# A helical minibinder against ATP synthase archaeal subunit H

An arginine stood out on the target, ATP synthase archaeal subunit H from Chloroflexota. It paired with a binder aspartate while an isoleucine, a lysine and a tyrosine lay against it, in a helical site that mixed aliphatic and acidic side chains. All structures and outcomes here were computed predictions, and none was checked by experiment.

Target sequence: MKNVTSNIENLEIEAEKSLDAARAKANEILAEANKKNQELLSSPLSFDDVKAEGQKIIEKADKEAEEEVNKAKKQAEVIRSGNVKKVDEIIDRMVKLVTGA

Starting binder: SPAEKMRRMKKLAKIFGKMIPDLEIELKILKAEKKAVGNKDPKRLIIVEIQIKYVEDIIKILKRGKKELEDQIKKDS

The two are predicted to dock like this:
């Protein structure tokens, strides 16, 4: 049916939009963390403390970026499962109408 | 009428029976794309895997509906 093909196209559009937004936000998080890390490494004070703080900033940014991508993945799965449920209901209704159940 | 019911059930089962092979072809295309992408494009891999699961679920729903129709046709024949 054309509704199934249309849902595949809509799923792709919605999933790509969600993943693109998450990727852009992840890139912003990483860019901000890298900027802060470079500012810390420019400090003339204790290099060991500065490196440790810079590593902590980068690790936190990596974790936050991963969380944004995972959030977008979960949103796309919700859209997919919702579309599957709609098709299931339509098919079940069609079968019940023709069988009299 | 019983004859009208039988005709409608057979028509719907035939419609589902035509859709299933078309979707199985699309599933093969998506699985080939998954293999071609591999780990080279993680975003595209996520999208293709979601599309594969969607098409697999739709095929399962159609096969179930077709089987229900075929079982009822058997009962009423």
């Amino acid at each position: 049916m054309k509704n199934v093909t249309s849902n595949i196209e809509n799923l792709e559009i919605e999933a790509e939009k969600s993943l693109d937004a998450a990727r852009a936000k992840a890139n912003e998080i990483l860019a901000e963390a890298n900027k802060k890390n470079q500012e810390l490494l420019s400090s003339p004070l204790s290099f060991d403390d500065v490196k440790a703080e810079g590593q902590k900033i980068i690790e936190k940014a990596d974790k936050e970026a991963e969380e944004e991508v995972n959030k977008a993945k979960k949103q796309a799965e919700v859209i997919r499962s919702g579309n599957v449920k709609k098709v299931d209901e339509i098919i079940d209704r069609m079968v019940k109408l023709v069988t009299g159940a | 009428s019983p004859a009208e019911k039988m005709r409608r059930m057979k028509k719907l089962a035939k419609i589902f029976g035509k859709m299933i092979p078309d979707l199985e072809i699309e599933l093969k295309i998506l699985k080939a794309e998954k293999k071609a992408v591999g780990n080279k494009d993680p975003k595209r891999l996520i999208i293709v895997e979601i599309q594969i699961k969607y098409v697999e679920d739709i095929i399962k729903i159609l096969k179930r509906g077709k089987k229900e129709l075929e079982d009822q046709i058997k009962k009423d024949s």

That arginine was target R80. The binder's second helix ran past it, from target L19 to T99, while the first helix mainly covered the target's C-terminal stretch. Each design was compared with the template, meaning the best binder up to that point.

## Along the second helix

Binder substitutions Y54I and I58E made predicted binding far weaker. Y54 had hydrogen-bonded to target N7 and nestled among I8, L11, R80, N83 and V84, while I58 had met target V4, V84 and V87. The variant could not be placed reliably, but losing a ring and putting a charge among valines were both plausible costs.

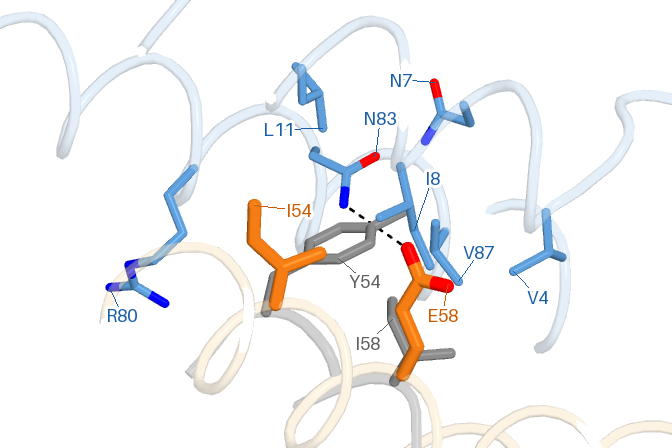
Binder Y54I and I58E near target I8, L11, R80 and V87, with old side chains gray, new ones orange and target residues blue. In every panel, a dashed line is a polar contact in that particular model; a bond that most other predictions lack is treated as absent in the text.

E68P with L69F, farther along the binder helix, was predicted to impair binding severely. E68 had sat near the like charge of target D92, and L69 against target V95. No dependable complex emerged. Proline probably disturbed the helix, though the larger phenylalanine may also have fitted badly.

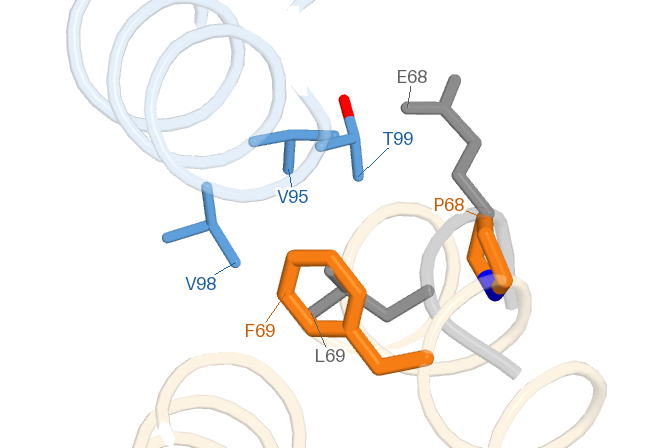
Binder E68P and L69F beside target V95, V98 and T99.

The binder carrying K43Y was predicted to bind more tightly and became the template. Near the start of the second helix, the lysine had touched target L19 and formed salt bridges with E16 and D20, but lay close to positively charged R23. Tyrosine instead rested on target R23 and V69. Trading repulsion for packing apparently outweighed the lost salt bridges, including that between binder R44 and target E12.

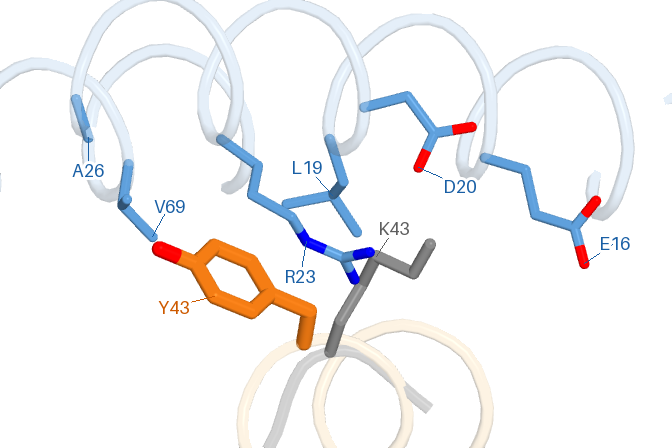
Binder K43Y among target E16, L19, D20, R23 and V69.

Introducing Q51Y and I61Y into the binder was predicted to be strongly deleterious. Q51 had lain against target E12, and I61 against target D88 and I91. The rings may have been too bulky between the helices, but with no trustworthy pose, neither could be singled out.

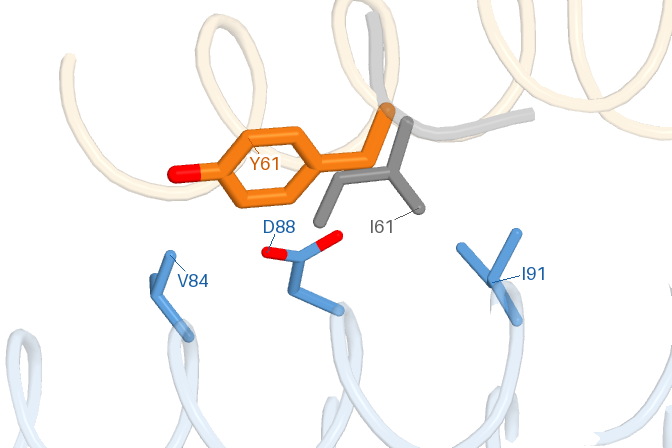
Binder I61Y beside target V84, D88 and I91.

## The first helix and the middle of the interface

R8N, in the binder's first helix, was predicted to be neutral and was not kept. Asparagine touched target V98 as arginine had, suggesting that this contact needed no positive charge. Binder I46 lost touch with target K73 at no evident cost.

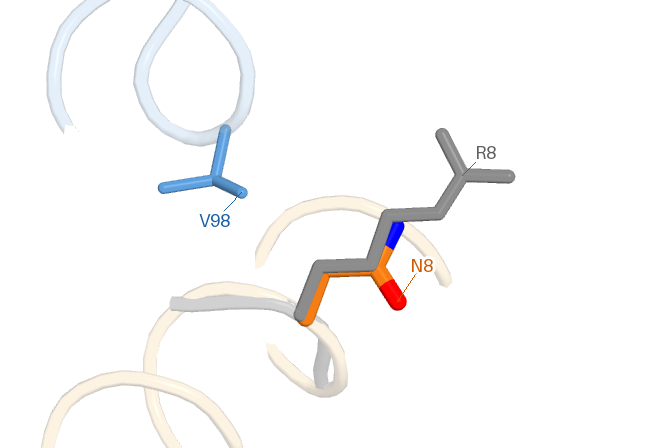
Binder R8N next to target V98.

With binder M19Y and Q51L, predicted binding was stronger, and both were carried forward. The methionine had touched target M1 and V4, whereas tyrosine found no lasting partner in this model. Leucine at 51 kept target E12 and added L11, a natural match for an aliphatic side chain. Binder R44 also formed salt bridges with target E12 and E16, and binder I47 reached target A15. The contacts pointed toward Q51L, but neither substitution was tried alone.

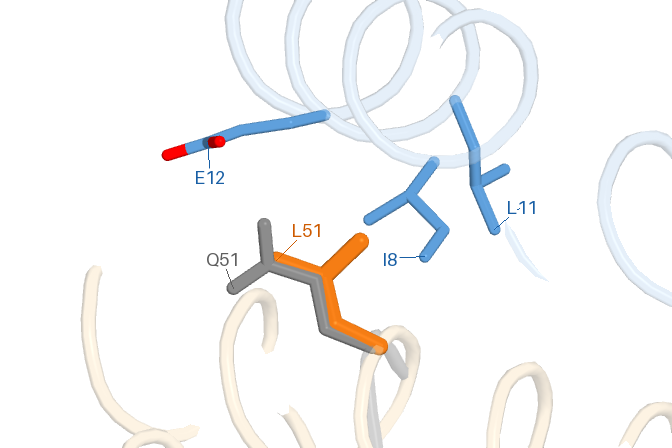
Binder Q51L with target I8, L11 and E12.

The binder pair I15M and I58V was predicted to improve binding, giving a new template. I15 had made no consistent contact, and methionine only grazed target M94. Valine at 58 preserved the contact with target V87. Elsewhere, binder Y43 gained target L19 and binder I61 gained target V87. The helices may have settled together better, since the local contacts explained little.

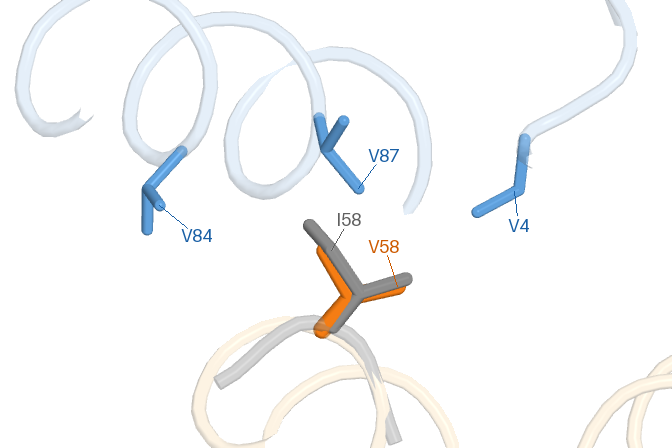
Binder I58V near target V4, V84 and V87.

## Around target L19 and R80

Predicted binding was weaker with I47L and E68Q in the binder. Leucine met the same target residues as isoleucine, A15, E16 and L19, while glutamine removed the repulsion from target D92 and brushed V95. However, binder Y43 lost target L19, and binder R44 lost its salt bridge to target E16. Different branching at 47 might have shifted these neighbours, although an effect of E68Q could not be excluded.

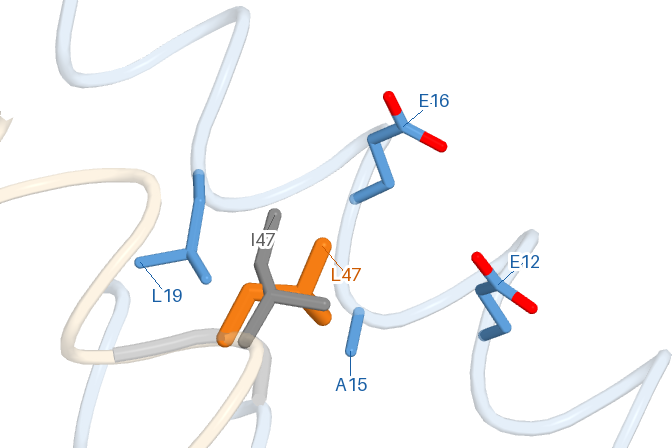
Binder I47L facing target E12, A15, E16 and L19.

A design combining binder I47Q and I50V was predicted to bind far more weakly. Glutamine kept target E16 and L19 but lost A15, and the shorter valine kept target L11 and R80 but no longer reached A76 or E77. Binder Y43 and R44 again let go of target L19 and E16, respectively. Thinner hydrophobic packing was the likely cause.

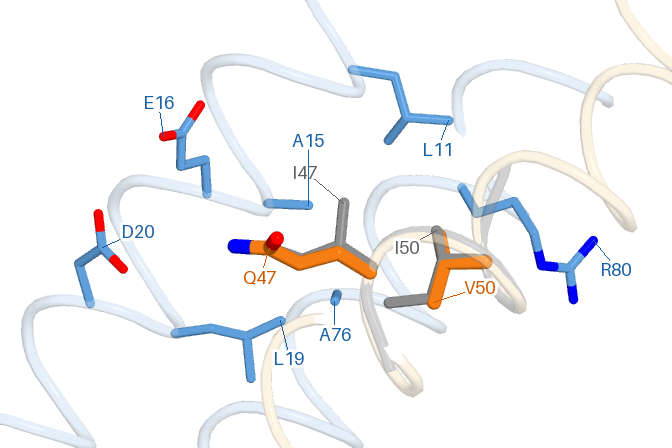
Binder I47Q and I50V near target L11, A15, L19, A76 and R80.

I50E and Y54S in the binder brought a large drop in predicted binding. Glutamate gained a salt bridge to target R80, but lost L11 and A76 and sat near the negative charge of E77. Serine retained only target R80 from the tyrosine's broad footprint, and packing by binder Y43, I47 and L51 also receded. The new ion pair seemingly could not pay for so much lost nonpolar contact.

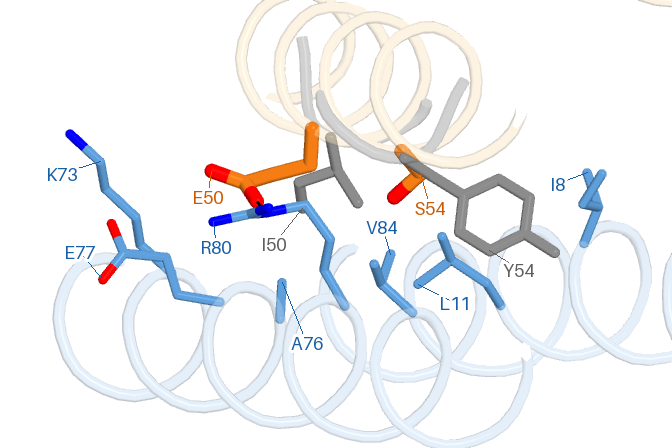
Binder I50E and Y54S among target I8, L11, E77, R80 and V84.

Together, binder F16L and I46Y were predicted to be highly deleterious. On the first helix, F16 had covered target I91 and V95, whereas leucine scarcely reached I91. Tyrosine at 46 kept target L19 and K73 and added a hydrogen bond to the K73 backbone. Losing the phenylalanine looked the likelier cause, though the design did not separate the effects.

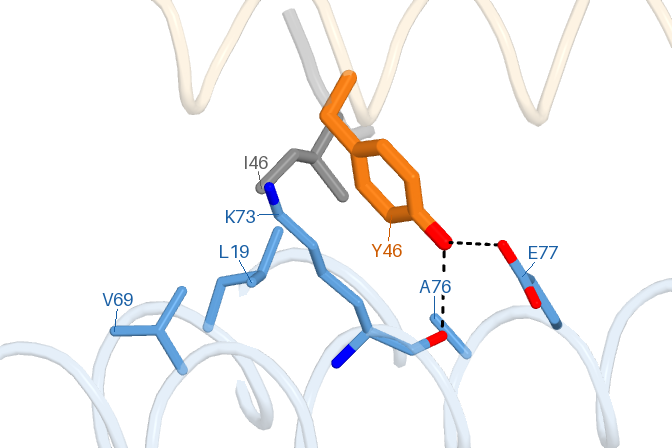
Binder I46Y beside target L19, V69 and K73.

Y43L with R64Q left the binder's predicted affinity much lower. Leucine still touched target R23 but gave up L19 and V69, and glutamine offered nothing in place of the salt bridge from binder R64 to target D88. Binder I50 also lost target A76. Either the shorter reach or the missing charge could have contributed.

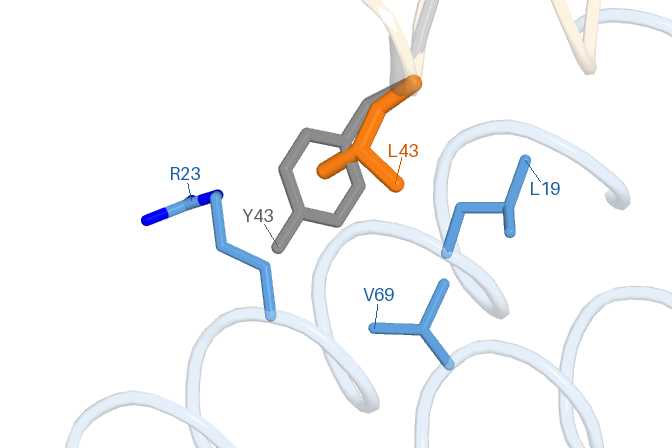
Binder Y43L with target L19, R23 and V69.

Binder substitutions I47E and V58I were predicted to impair binding greatly. Glutamate lost the isoleucine's hold on target A15, E16 and L19, plausibly because an acid was unwelcome near target E12, E16 and D20. Binder Y43, R44 and I50 shed contacts too. Restoring isoleucine at 58 kept target V87, so the visible damage centred on position 47.

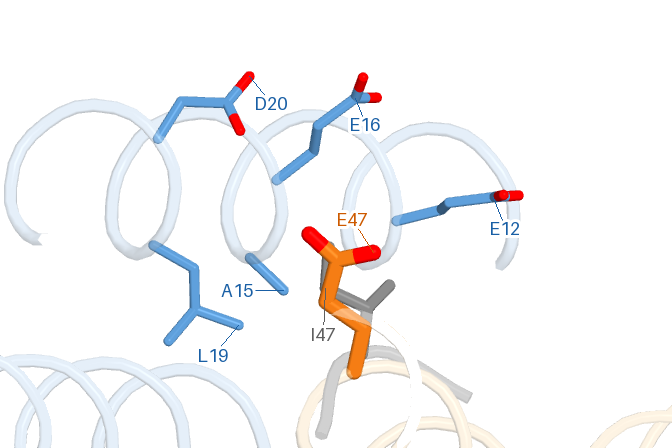
Binder I47E facing target E12, A15, E16, L19 and D20.

## The target's C-terminal stretch

L12M, in the binder's first helix, left predicted binding essentially unchanged, and the template kept leucine. Both side chains lay on target M94 and V98, suggesting that a hydrophobic residue of similar size would do here.

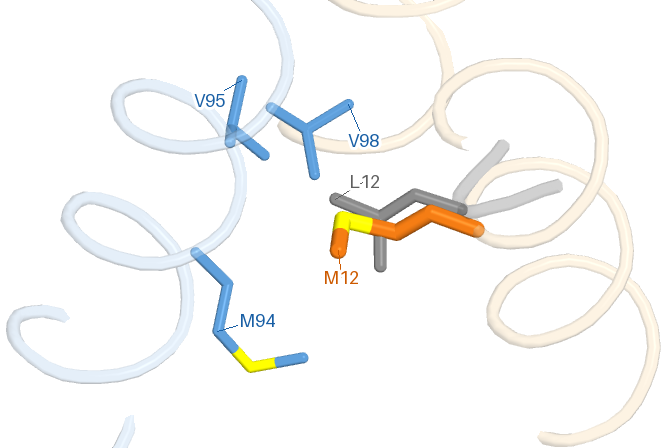
Binder L12M against target M94, V95 and V98.

On its own, binder L69H made predicted binding far weaker. Leucine had rested on target V95, and with histidine no convincing pose was found. A polar ring probably suited this hydrophobic patch poorly. The earlier phenylalanine had come paired with a proline, so it could not settle whether shape or polarity mattered more.

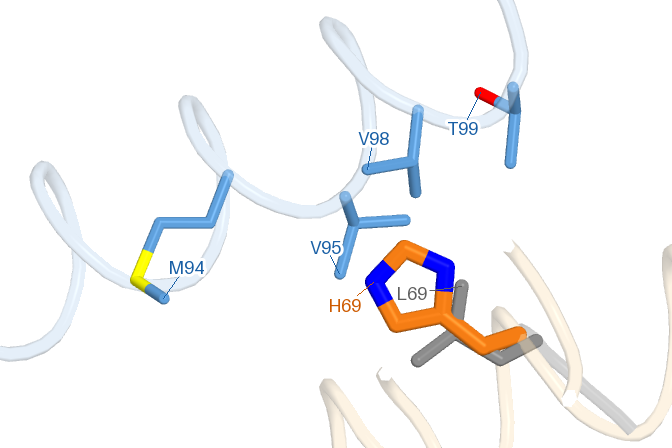
Binder L69H, overlaid on the template's pose, near target M94, V95, V98 and T99.

The binder with M15Y and F16Y was predicted to bind much more weakly. M15 had only skimmed target M94, while F16 had sat on target I91 and V95. The variant's placement was uncertain, so any explanation was tentative: a hydroxyl buried at 16 would be costly, and a ring at 15 might crowd its surroundings.

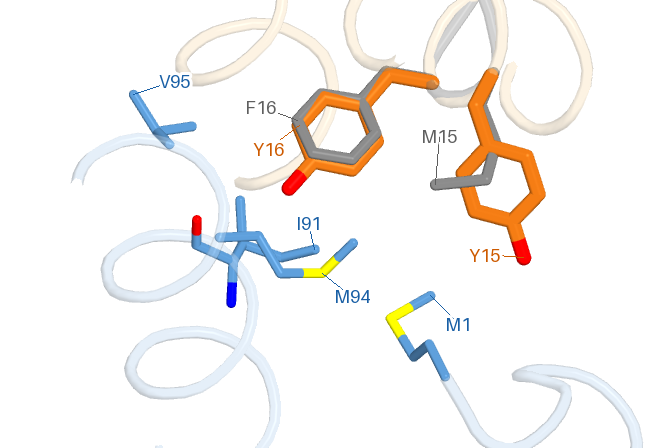
Binder M15Y and F16Y, overlaid on the template's pose, near target M1, I91, M94 and V95.

## The acidic patch

R44N, early in the binder's second helix, was predicted to be deleterious. Arginine had formed salt bridges with target E12 and E16, whereas the short, neutral asparagine held no stable contact. Binder I50 also slipped from target E77. This suggested that a long, positive side chain was useful opposite these glutamates.

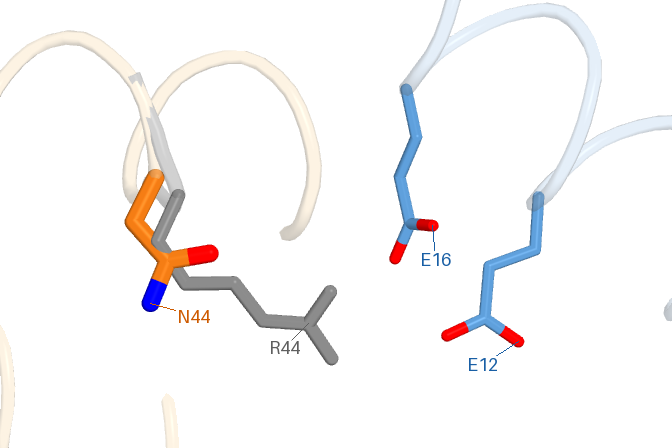
Binder R44N opposite target E12 and E16.

## The whole interface

The best design carried I15M, M19Y, K43Y, Q51L and I58V. It was predicted to bind far more tightly than the starting binder, with a confidently modelled interface in which binder Y19 did rest on target M1.

Final binder: SPAEKMRRMKKLAKMFGKYIPDLEIELKILKAEKKAVGNKDPYRLIIVEILIKYVEDVIKILKRGKKELEDQIKKDS

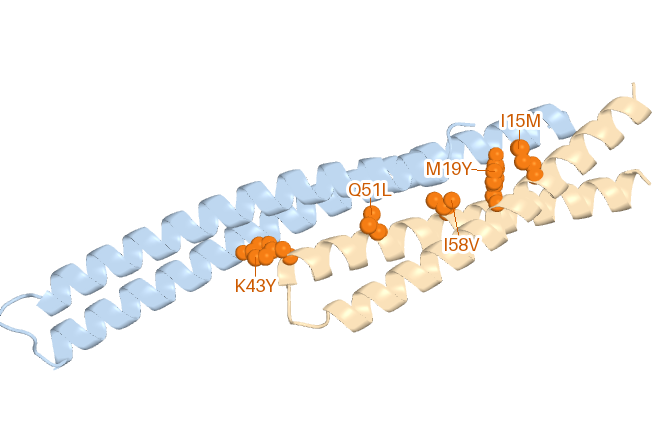
The final complex, with the target pale blue, the binder pale orange and side chains changed from the start as orange spheres.

The predictions favored a hydrophobic stripe along the binder's second helix: isoleucine at 47 against target A15 and L19, isoleucine at 50 and leucine at 51 against target L11, and tyrosine at 54 spanning target I8 to V84. Aliphatic residues at 58, 61 and 69 continued it over target V87, I91 and V95. On the first helix, they favored phenylalanine at 16 and accepted leucine or methionine at 12. At the margins, the preferred binder set tyrosine 43 against target R23, arginine 44 opposite target E12 and E16, and acidic D57 and basic R64 opposite target R80 and D88.

The preferences at binder positions 43, 44 and 69 rested on single substitutions, while most others were inferred from pairs or contacts alone. With that caution, the predictions argued against acids or small polar residues in the stripe, new rings at 51, 61 or 69, shortened side chains at 16, 50 or 54, and proline within the second helix.